# A nanobody against the hydrogenase maturation factor HypA

The target is HypA from Actinomycetes: MHELSLCTSVAEIVTRHAAGRHVVAVHLQVGQLRHVVPETLTFCWEIATRQTPLAEATLDIDHVPVRIECRTCQAHHILDTPLLHCPTCAGHDLHLVTGQELHVTSIEVDDTPTPPDHPAAQPQE

The starting nanobody, numbered sequentially along its chain: QVQLAESGGGLVQAGGSLRLSCAASGRTSSLVVMGWFRQAPGKERDFVAGISLSGGSTYYADSVKGRFTITRDNYKNTLYLQMDSLKPEDTAVYYCKGILFRGGSYRTARVWGQGTLVTVSS

Backbone model:
């Protein structure tokens, strides 16, 4: 599964940057052109991080739309689908501004490693 | 808020079967993933099975693959774990976990049930 490979790679990157600290949240920016379903990515995150120190870290997804700039008329367009021409001027000199992102923008850590929790100590809101 | 309640645990002989239920209540439309975890005495909590609520994809720990089946009843907002060919090493407290999106965003939150005990005698 494409999303599972992504989550595995993200978990490796996060683990390296955390340098042994306990990660509580991961903030991931994902462009629309990556063709990633946020619900599927969330499912795959749970799978990829099971049996790791990241098992309780949340994955917060910023889903970034496709935005282009026409270099001929400088118009900006937010797109549902890729276009081959500018909707304003019909020009073909298009520059992709957003939509290909795939990177961890930040991680949140705390000062104390948390061992696997006893279920009687219920998660708080 | 989402609340989870497990039921269906009990004592069963090796080779037997048991079905666990996890009833979800509250703002259940925000749930996107559910799963089962277990914790044996003196051990860490371990993943058992998970299900994506949007596409119905399932995933199983290797130790239970082929023996356990996770399913969901959308009408009852209930998650099930059918456990067949039970072994003494399956003895544990079984926990239901839910993952939800908050506030119309892709920020996640987690919720756990209180657990149900499964004891498999040899």
């Amino acid at each position: 599964m494409h999303e599972l490979s992504l989550c595995t790679s993200v978990a490796e990157i996060v683990t390296r940057h955390a340098a042994g600290r306990h990660v509580v949240a991961v903030h991931l920016q994902v462009g629309q052109l990556r063709h990633v379903v946020p619900e599927t990515l969330t499912f795959c995150w749970e799978i990829a991080t099971r049996q790791t120190p990241l098992a309780e870290a949340t994955l917060d997804i910023d889903h970034v739309p496709v935005r282009i700039e026409c270099r001929t008329c400088q118009a900006h367009h937010i797109l549902d689908t890729p276009l081959l021409h500018c909707p304003t001027c019909a020009g073909h000199d298009l520059h992709l501004v957003t939509g290909q992102e795939l990177h961890v923008t930040s991680i949140e850590v705390d000062d104390t490693p948390t061992p696997p929790d006893h279920p009687a100590a219920q998660p708080q809101e | 808020q989402v609340q989870l309640a497990e039921s269906g645990g009990g004592l069963v002989q090796a080779g037997g079967s048991l079905r666990l239920s996890c009833a979800a209540s509250g703002r259940t439309s925000s749930l996107v993933v559910m799963g089962w975890f277990r914790q044996a005495p003196g051990k860490e909590r371990d993943f058992v099975a998970g299900i994506s609520l949007s596409g119905g994809s399932t995933y199983y720990a290797d130790s239970v693959k082929g023996r356990f089946t996770i399913t969901r009843d959308n009408y009852k907002n209930t998650l099930y774990l059918q456990m067949d060919s039970l072994k003494p090493e399956d003895t544990a407290v079984y926990y239901c976990k839910g993952i939800l999106f908050r506030g119309g965003s892709y920020r996640t939150a987690r919720v756990w049930g209180q657990g149900t005990l499964v004891t498999v005698s040899s």

Every structure and binding outcome discussed here is a computational prediction, not a measurement.

## CDR1 and CDR3

What happens when the starting binder, our first incumbent, takes V33->L in CDR1 and F101->K in CDR3?

Result: predicted binding is greatly reduced. Binder V33 rests against the target's helical T42 and F43, and F101 covers target P38, E39 and T42. Leucine adds bulk and lysine replaces a flat ring with a flexible charge. Either could be responsible, and the variant has no reliable pose to inspect.

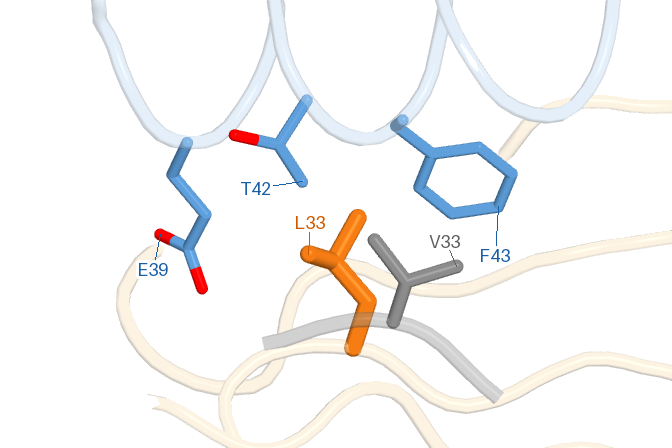
V33->L near target E39, T42 and F43, with the old side chain gray, the new one orange and target residues blue. Only one of the repeated predictions is pictured each time, with dashes for its possible hydrogen bonds; the discussion ignores those that don't recur across predictions.

How do Y106->K and R110->P, both in CDR3, fare together?

Result: a large predicted loss, with no dependable pose. Binder Y106 lies against target P38, I61 and H63, pairing its backbone with that of I61. Binder R110 forms a salt bridge with target E46 and hydrogen-bonds to the backbone of E56 and A57. Proline can do neither job, but this step cannot separate the two substitutions.

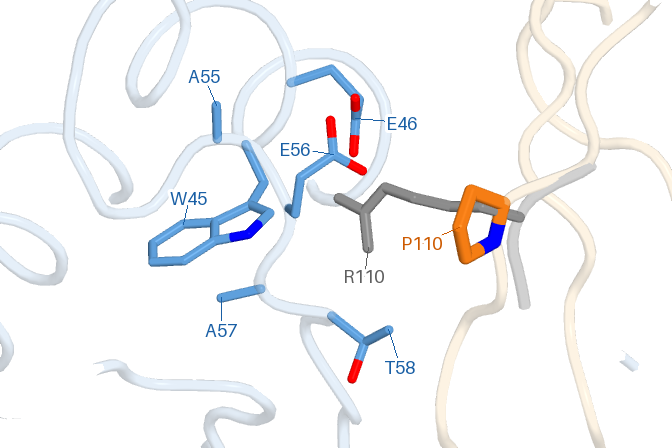
R110->P, overlaid on the incumbent's pose, near target E46, E56 and A57.

What about R110->Q alone?

Result: the modelled interaction gets much weaker, and the binder's placement becomes uncertain. Glutamine can donate hydrogen bonds but is shorter and neutral. The likely lesson is that the target's acidic E46 and nearby backbone carbonyls favor a positive charge.

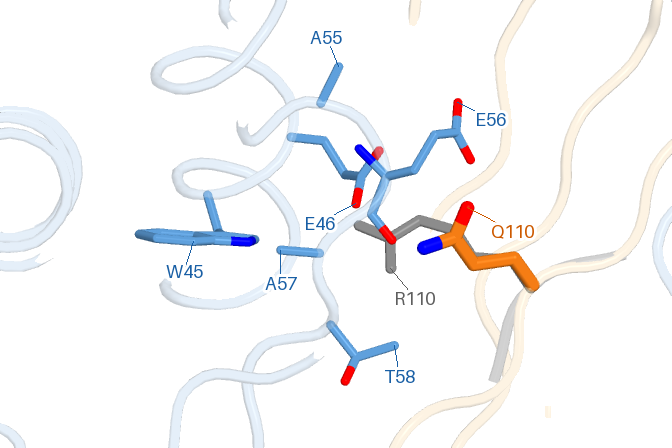
R110->Q, overlaid on the incumbent's pose, near target E46, E56 and A57.

And if Y106->F accompanies R110->Q?

Result: the pair scores far below the incumbent, again without a trustworthy pose. Phenylalanine keeps the ring that meets target P38, I61 and H63, dropping only the hydroxyl. Since R110->Q is already costly alone, we learn little about that hydroxyl.

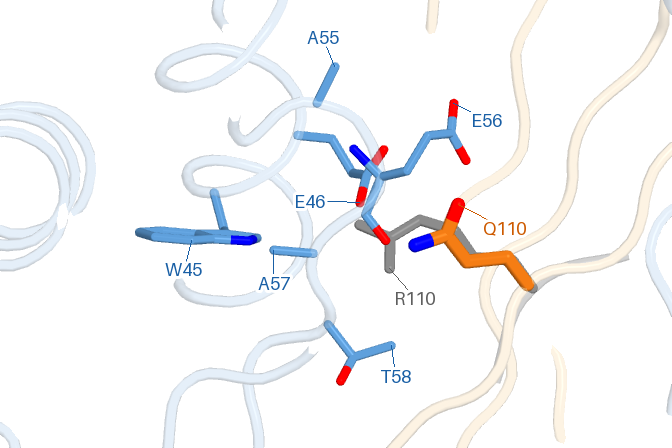
R110->Q from the paired substitution, overlaid on the incumbent's pose, near target E46, E56 and A57.

## The target's helix and neighboring strands

What does F101->R do in CDR3?

Result: it is predicted to destabilize the complex. Arginine might seem a partner for target E39, but no reliable pose supports that pairing. The phenylalanine ring probably suits the surface of target P38, E39 and T42 better than a charged chain does.

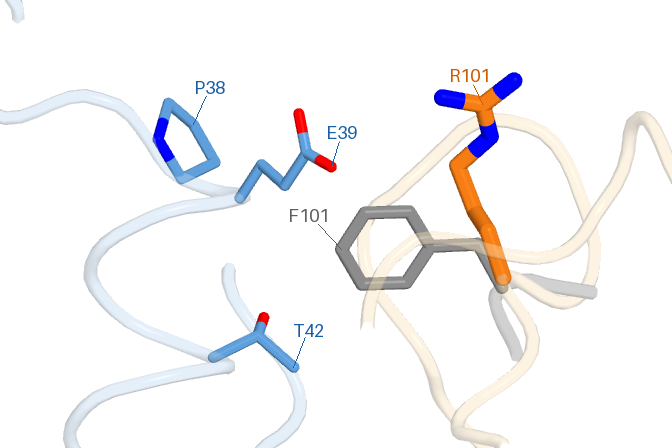
F101->R near target P38, E39 and T42.

How does the binder respond to Y59->V in CDR2 with R110->E?

Result: predicted binding falls sharply and the pose is unresolved. Binder Y59 contacts target I47 and hydrogen-bonds to target R50, a bond valine's side chain cannot make. Glutamate at 110 would face the like-charged target E46. That repulsion could suffice, leaving valine's effect unknown.

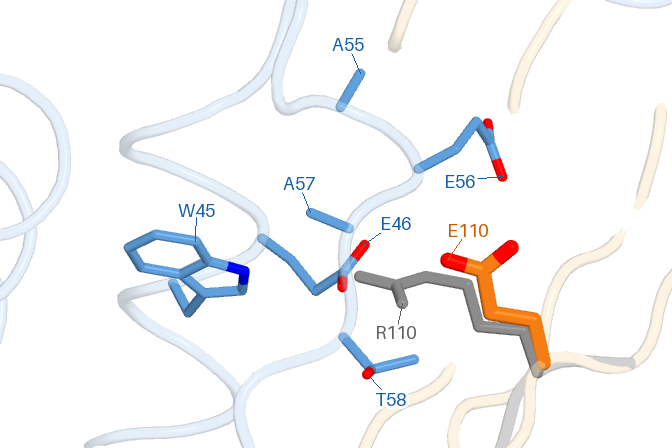
R110->E, overlaid on the incumbent's pose, near target E46, E56 and A57.

What follows from T108->L in CDR3?

Result: a large predicted loss. Binder T108 hydrogen-bonds to target D60 through its own backbone, which leucine retains, so that contact does not explain the outcome. A bulkier residue may crowd the target strand, but no dependable pose is available to check.

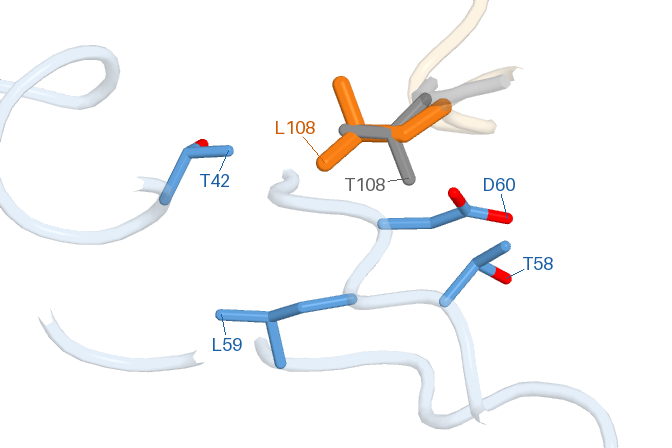
T108->L, overlaid on the incumbent's pose, near target T58, L59 and D60.

Suppose we combine Y59->A and Y106->P?

Result: the variant scores far below the incumbent and cannot be placed with confidence. Alanine removes the ring beside target I47 and R50. Proline removes another ring and the backbone NH, potentially disrupting the pairing with target I61. Their separate costs are unknown.

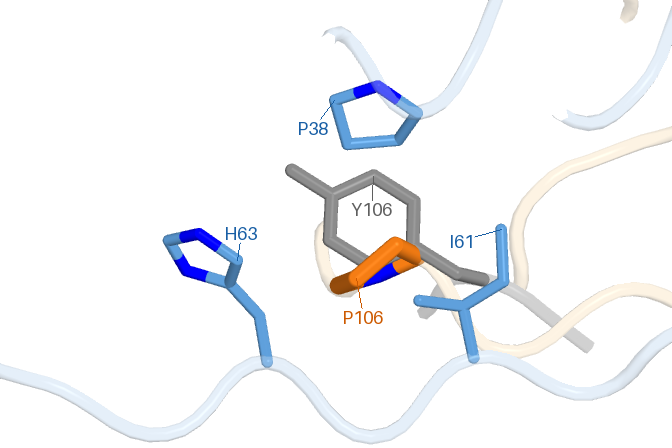
Y106->P near target P38, I61 and H63.

What does Y106->K do by itself?

Result: the modelled interaction weakens greatly, leaving no credible pose. Lysine could still make the backbone bond to target I61, so the side chain evidently matters. Target P38, I61 and H63 probably favor a broad ring over a slender, charged chain.

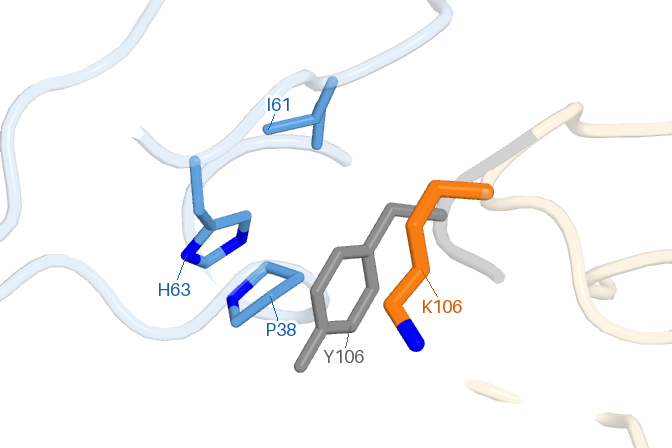
Y106->K near target P38, I61 and H63.

How does F101->L compare?

Result: predicted binding is strongly reduced, and the pose is uncertain. Leucine is hydrophobic but lacks a flat face to lay across target P38, E39 and T42. Together with the arginine variant, this suggests that ring shape matters at binder position 101.

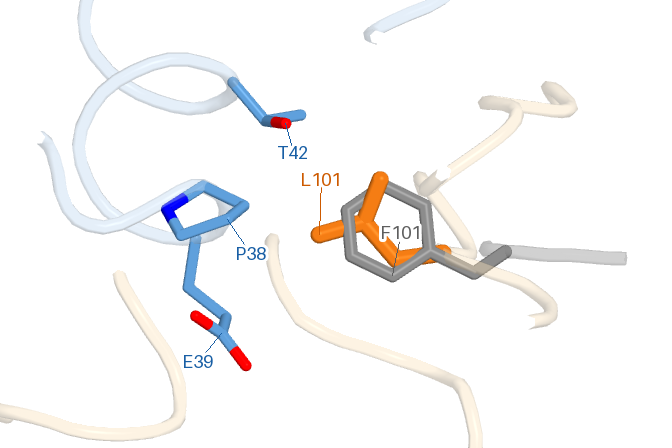
F101->L near target P38, E39 and T42.

What about I51->D in CDR2 with Y106->G?

Result: the pair is predicted to destabilize the complex severely, with no settled pose. Binder I51 only grazes target F43, though a charge there might disturb the nanobody's own packing. Glycine strips away the ring against target P38, I61 and H63. Either could contribute.

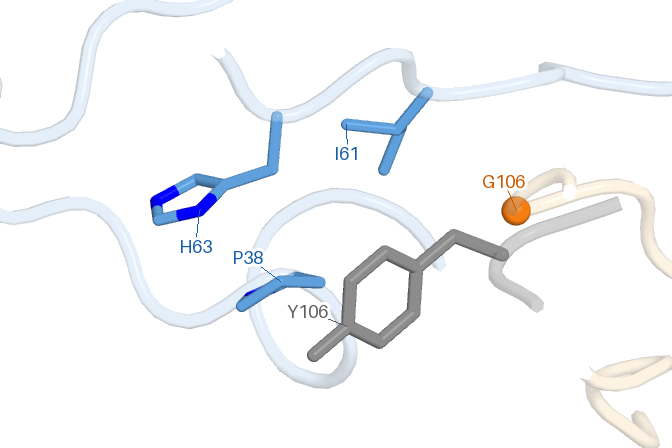
Y106->G near target P38, I61 and H63.

## CDR2 and the contact with target D60

Where does Y59->L leave us?

Result: predicted binding is essentially unchanged, and the incumbent stays. Leucine keeps the packing on target I47 while losing both the packing and the hydrogen bond with target R50. Those R50 contacts therefore appear dispensable.

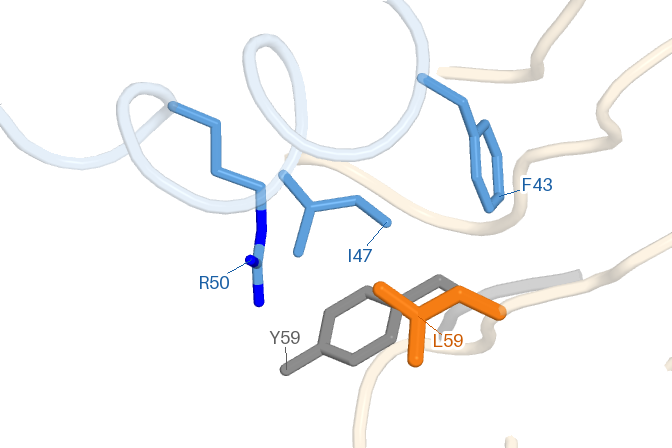
Y59->L near target F43, I47 and R50.

What do S54->A and S57->R do together in CDR2?

Result: they score about level with the incumbent and are not kept. Binder A54 touches target E39 as serine did. Binder R57 leans on target F43, which serine scarcely reached, and binder R107 gains a salt bridge with target D60. Extra contacts need not add up to a predicted gain.

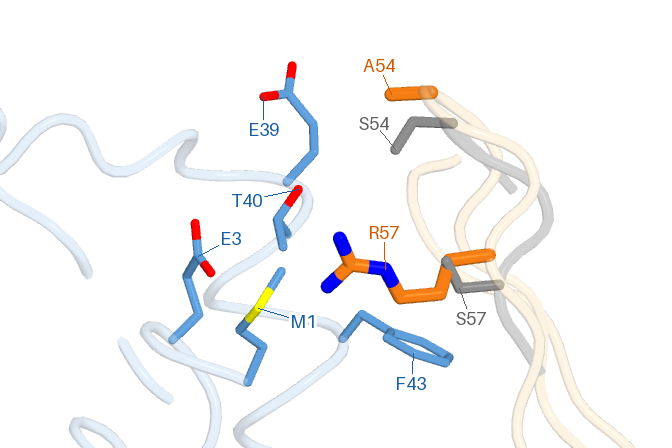
S54->A and S57->R near target M1, E39 and F43.

What happens with R107->E in CDR3?

Result: the modelled interaction gets far weaker, without a reliable pose. Binder R107 lies against target D60. Reversing its charge would bring two carboxylates together, so repulsion is a plausible cause.

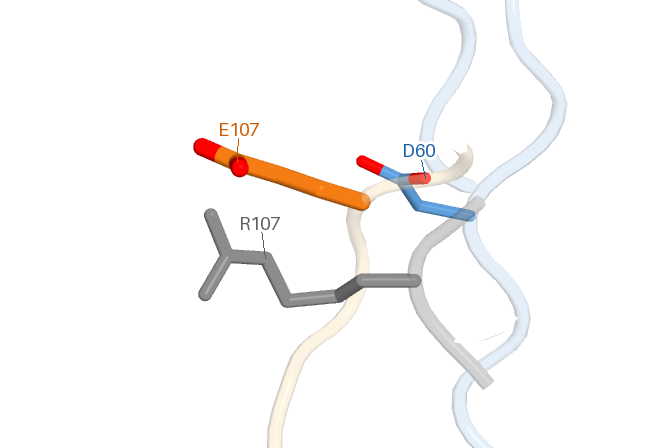
R107->E, overlaid on the incumbent's pose, near target D60.

And Y59->R?

Result: a predicted loss, with the binding position in doubt. Tyrosine and leucine both offer target I47 an uncharged surface. Arginine probably suits it less well and may also repel target R50.

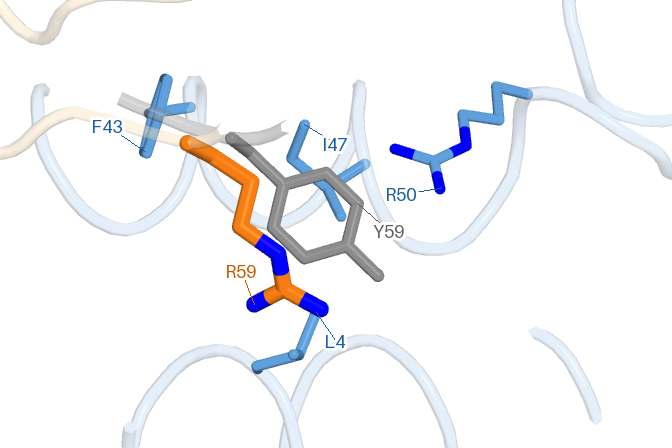
Y59->R near target F43, I47 and R50.

How does S52->N fare in CDR2?

Result: predicted binding is improved, and this variant becomes the incumbent. Asparagine preserves serine's contact with target F43 and adds a hydrogen bond to target T40. The longer reach of its amide plausibly accounts for the gain.

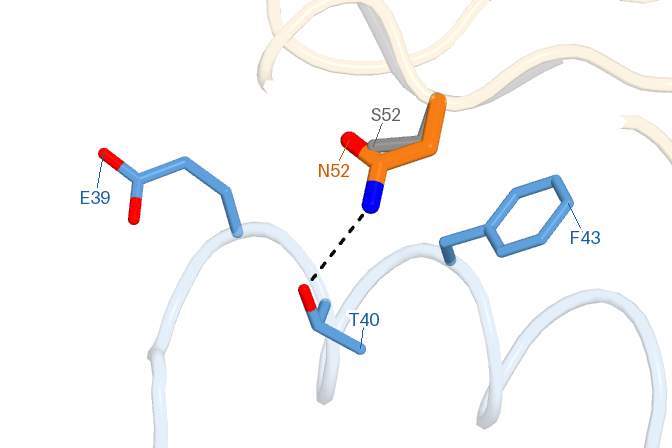
S52->N near target E39, T40 and F43.

## CDR3 along the helix and strands

With N52 in place, what do F101->Y and R110->K do?

Result: the pair is predicted to stabilize the complex and is carried forward. Binder Y101 keeps a ring against target E39 and T42, adding hydrogen bonds to T42 and to the backbone of P38 and E39. Binder K110 retains the salt bridge with target E46 and the bonds to the A55 and A57 backbone. It loses the bond to the E56 backbone but gains packing on target T58.

Elsewhere, binder K97 gains a salt bridge with target E56, and binder F47 reaches target I47. Binder N52 loses its bond to target T40, and binder Y59 loses contact with target R50. Preserving the ring and the positive charge fits the earlier steps, but neither substitution can take the credit alone.

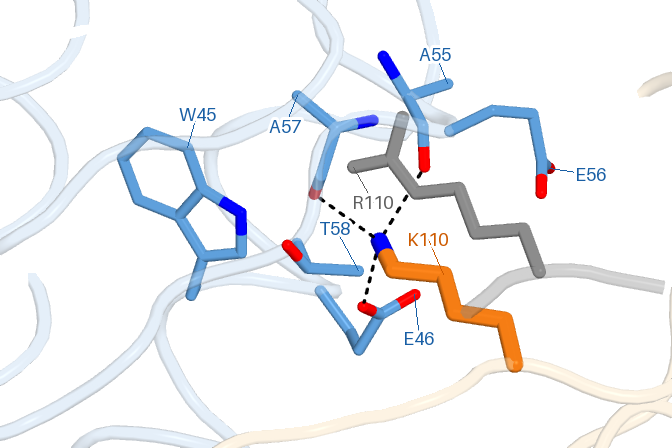
R110->K near target E46, A55, A57 and T58.

What about adding T58->D in CDR2 and R107->Y in CDR3?

Result: the variant scores far below the incumbent and has no dependable pose. Binder T58 only brushes target F43, so its contacts explain little. Tyrosine at 107 removes the positive charge beside target D60, a possible cause that this step does not isolate.

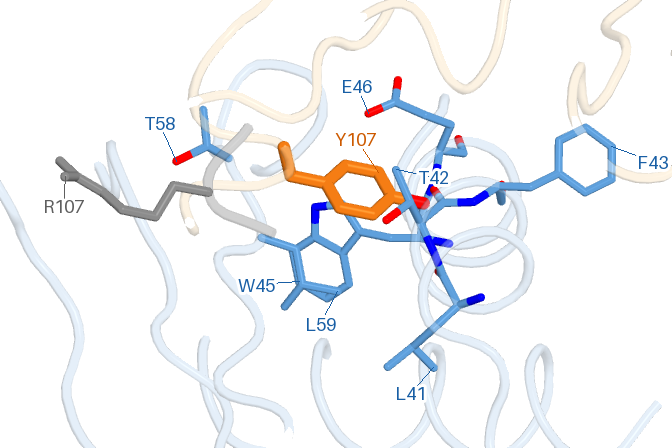
R107->Y, overlaid on the incumbent's pose, with target T42, W45, E46, T58 and L59 among the residues drawn.

## What the target favors

The best design carries S52->N, F101->Y and R110->K. It scores far above the starting nanobody, with a confidently predicted interface.

Its sequence: QVQLAESGGGLVQAGGSLRLSCAASGRTSSLVVMGWFRQAPGKERDFVAGINLSGGSTYYADSVKGRFTITRDNYKNTLYLQMDSLKPEDTAVYYCKGILYRGGSYRTAKVWGQGTLVTVSS

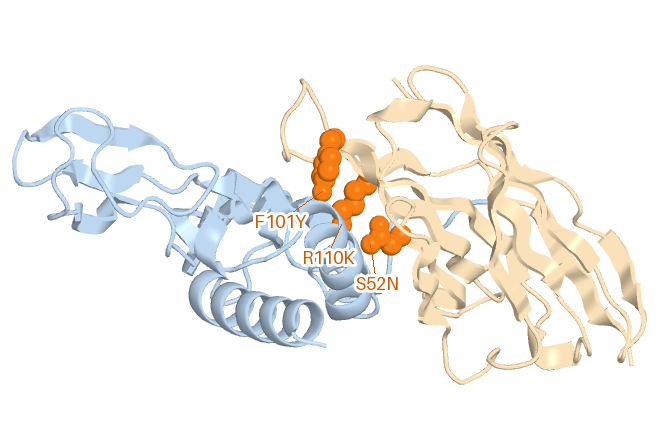
The whole complex, with the target pale blue, the binder pale orange and the substituted side chains as orange spheres.

The predictions favor a CDR3 that spans HypA's helix and neighboring strands. They favor aromatic rings at binder 101, against target E39 and T42, and at binder 106, against target P38, I61 and H63 with backbone pairing to I61. Positive side chains suit the acidic surface: binder K97 and K110 meet target E46, K97 also meets target E56, and binder R107 sits beside target D60. Threonine is preferred to leucine at binder 108.

In CDR2, the predictions favor asparagine at 52, against target F43, and accept tyrosine or leucine at 59, against target I47. They argue against giving up either CDR3 ring, neutralizing position 110, making position 107 acidic, or placing arginine at 59.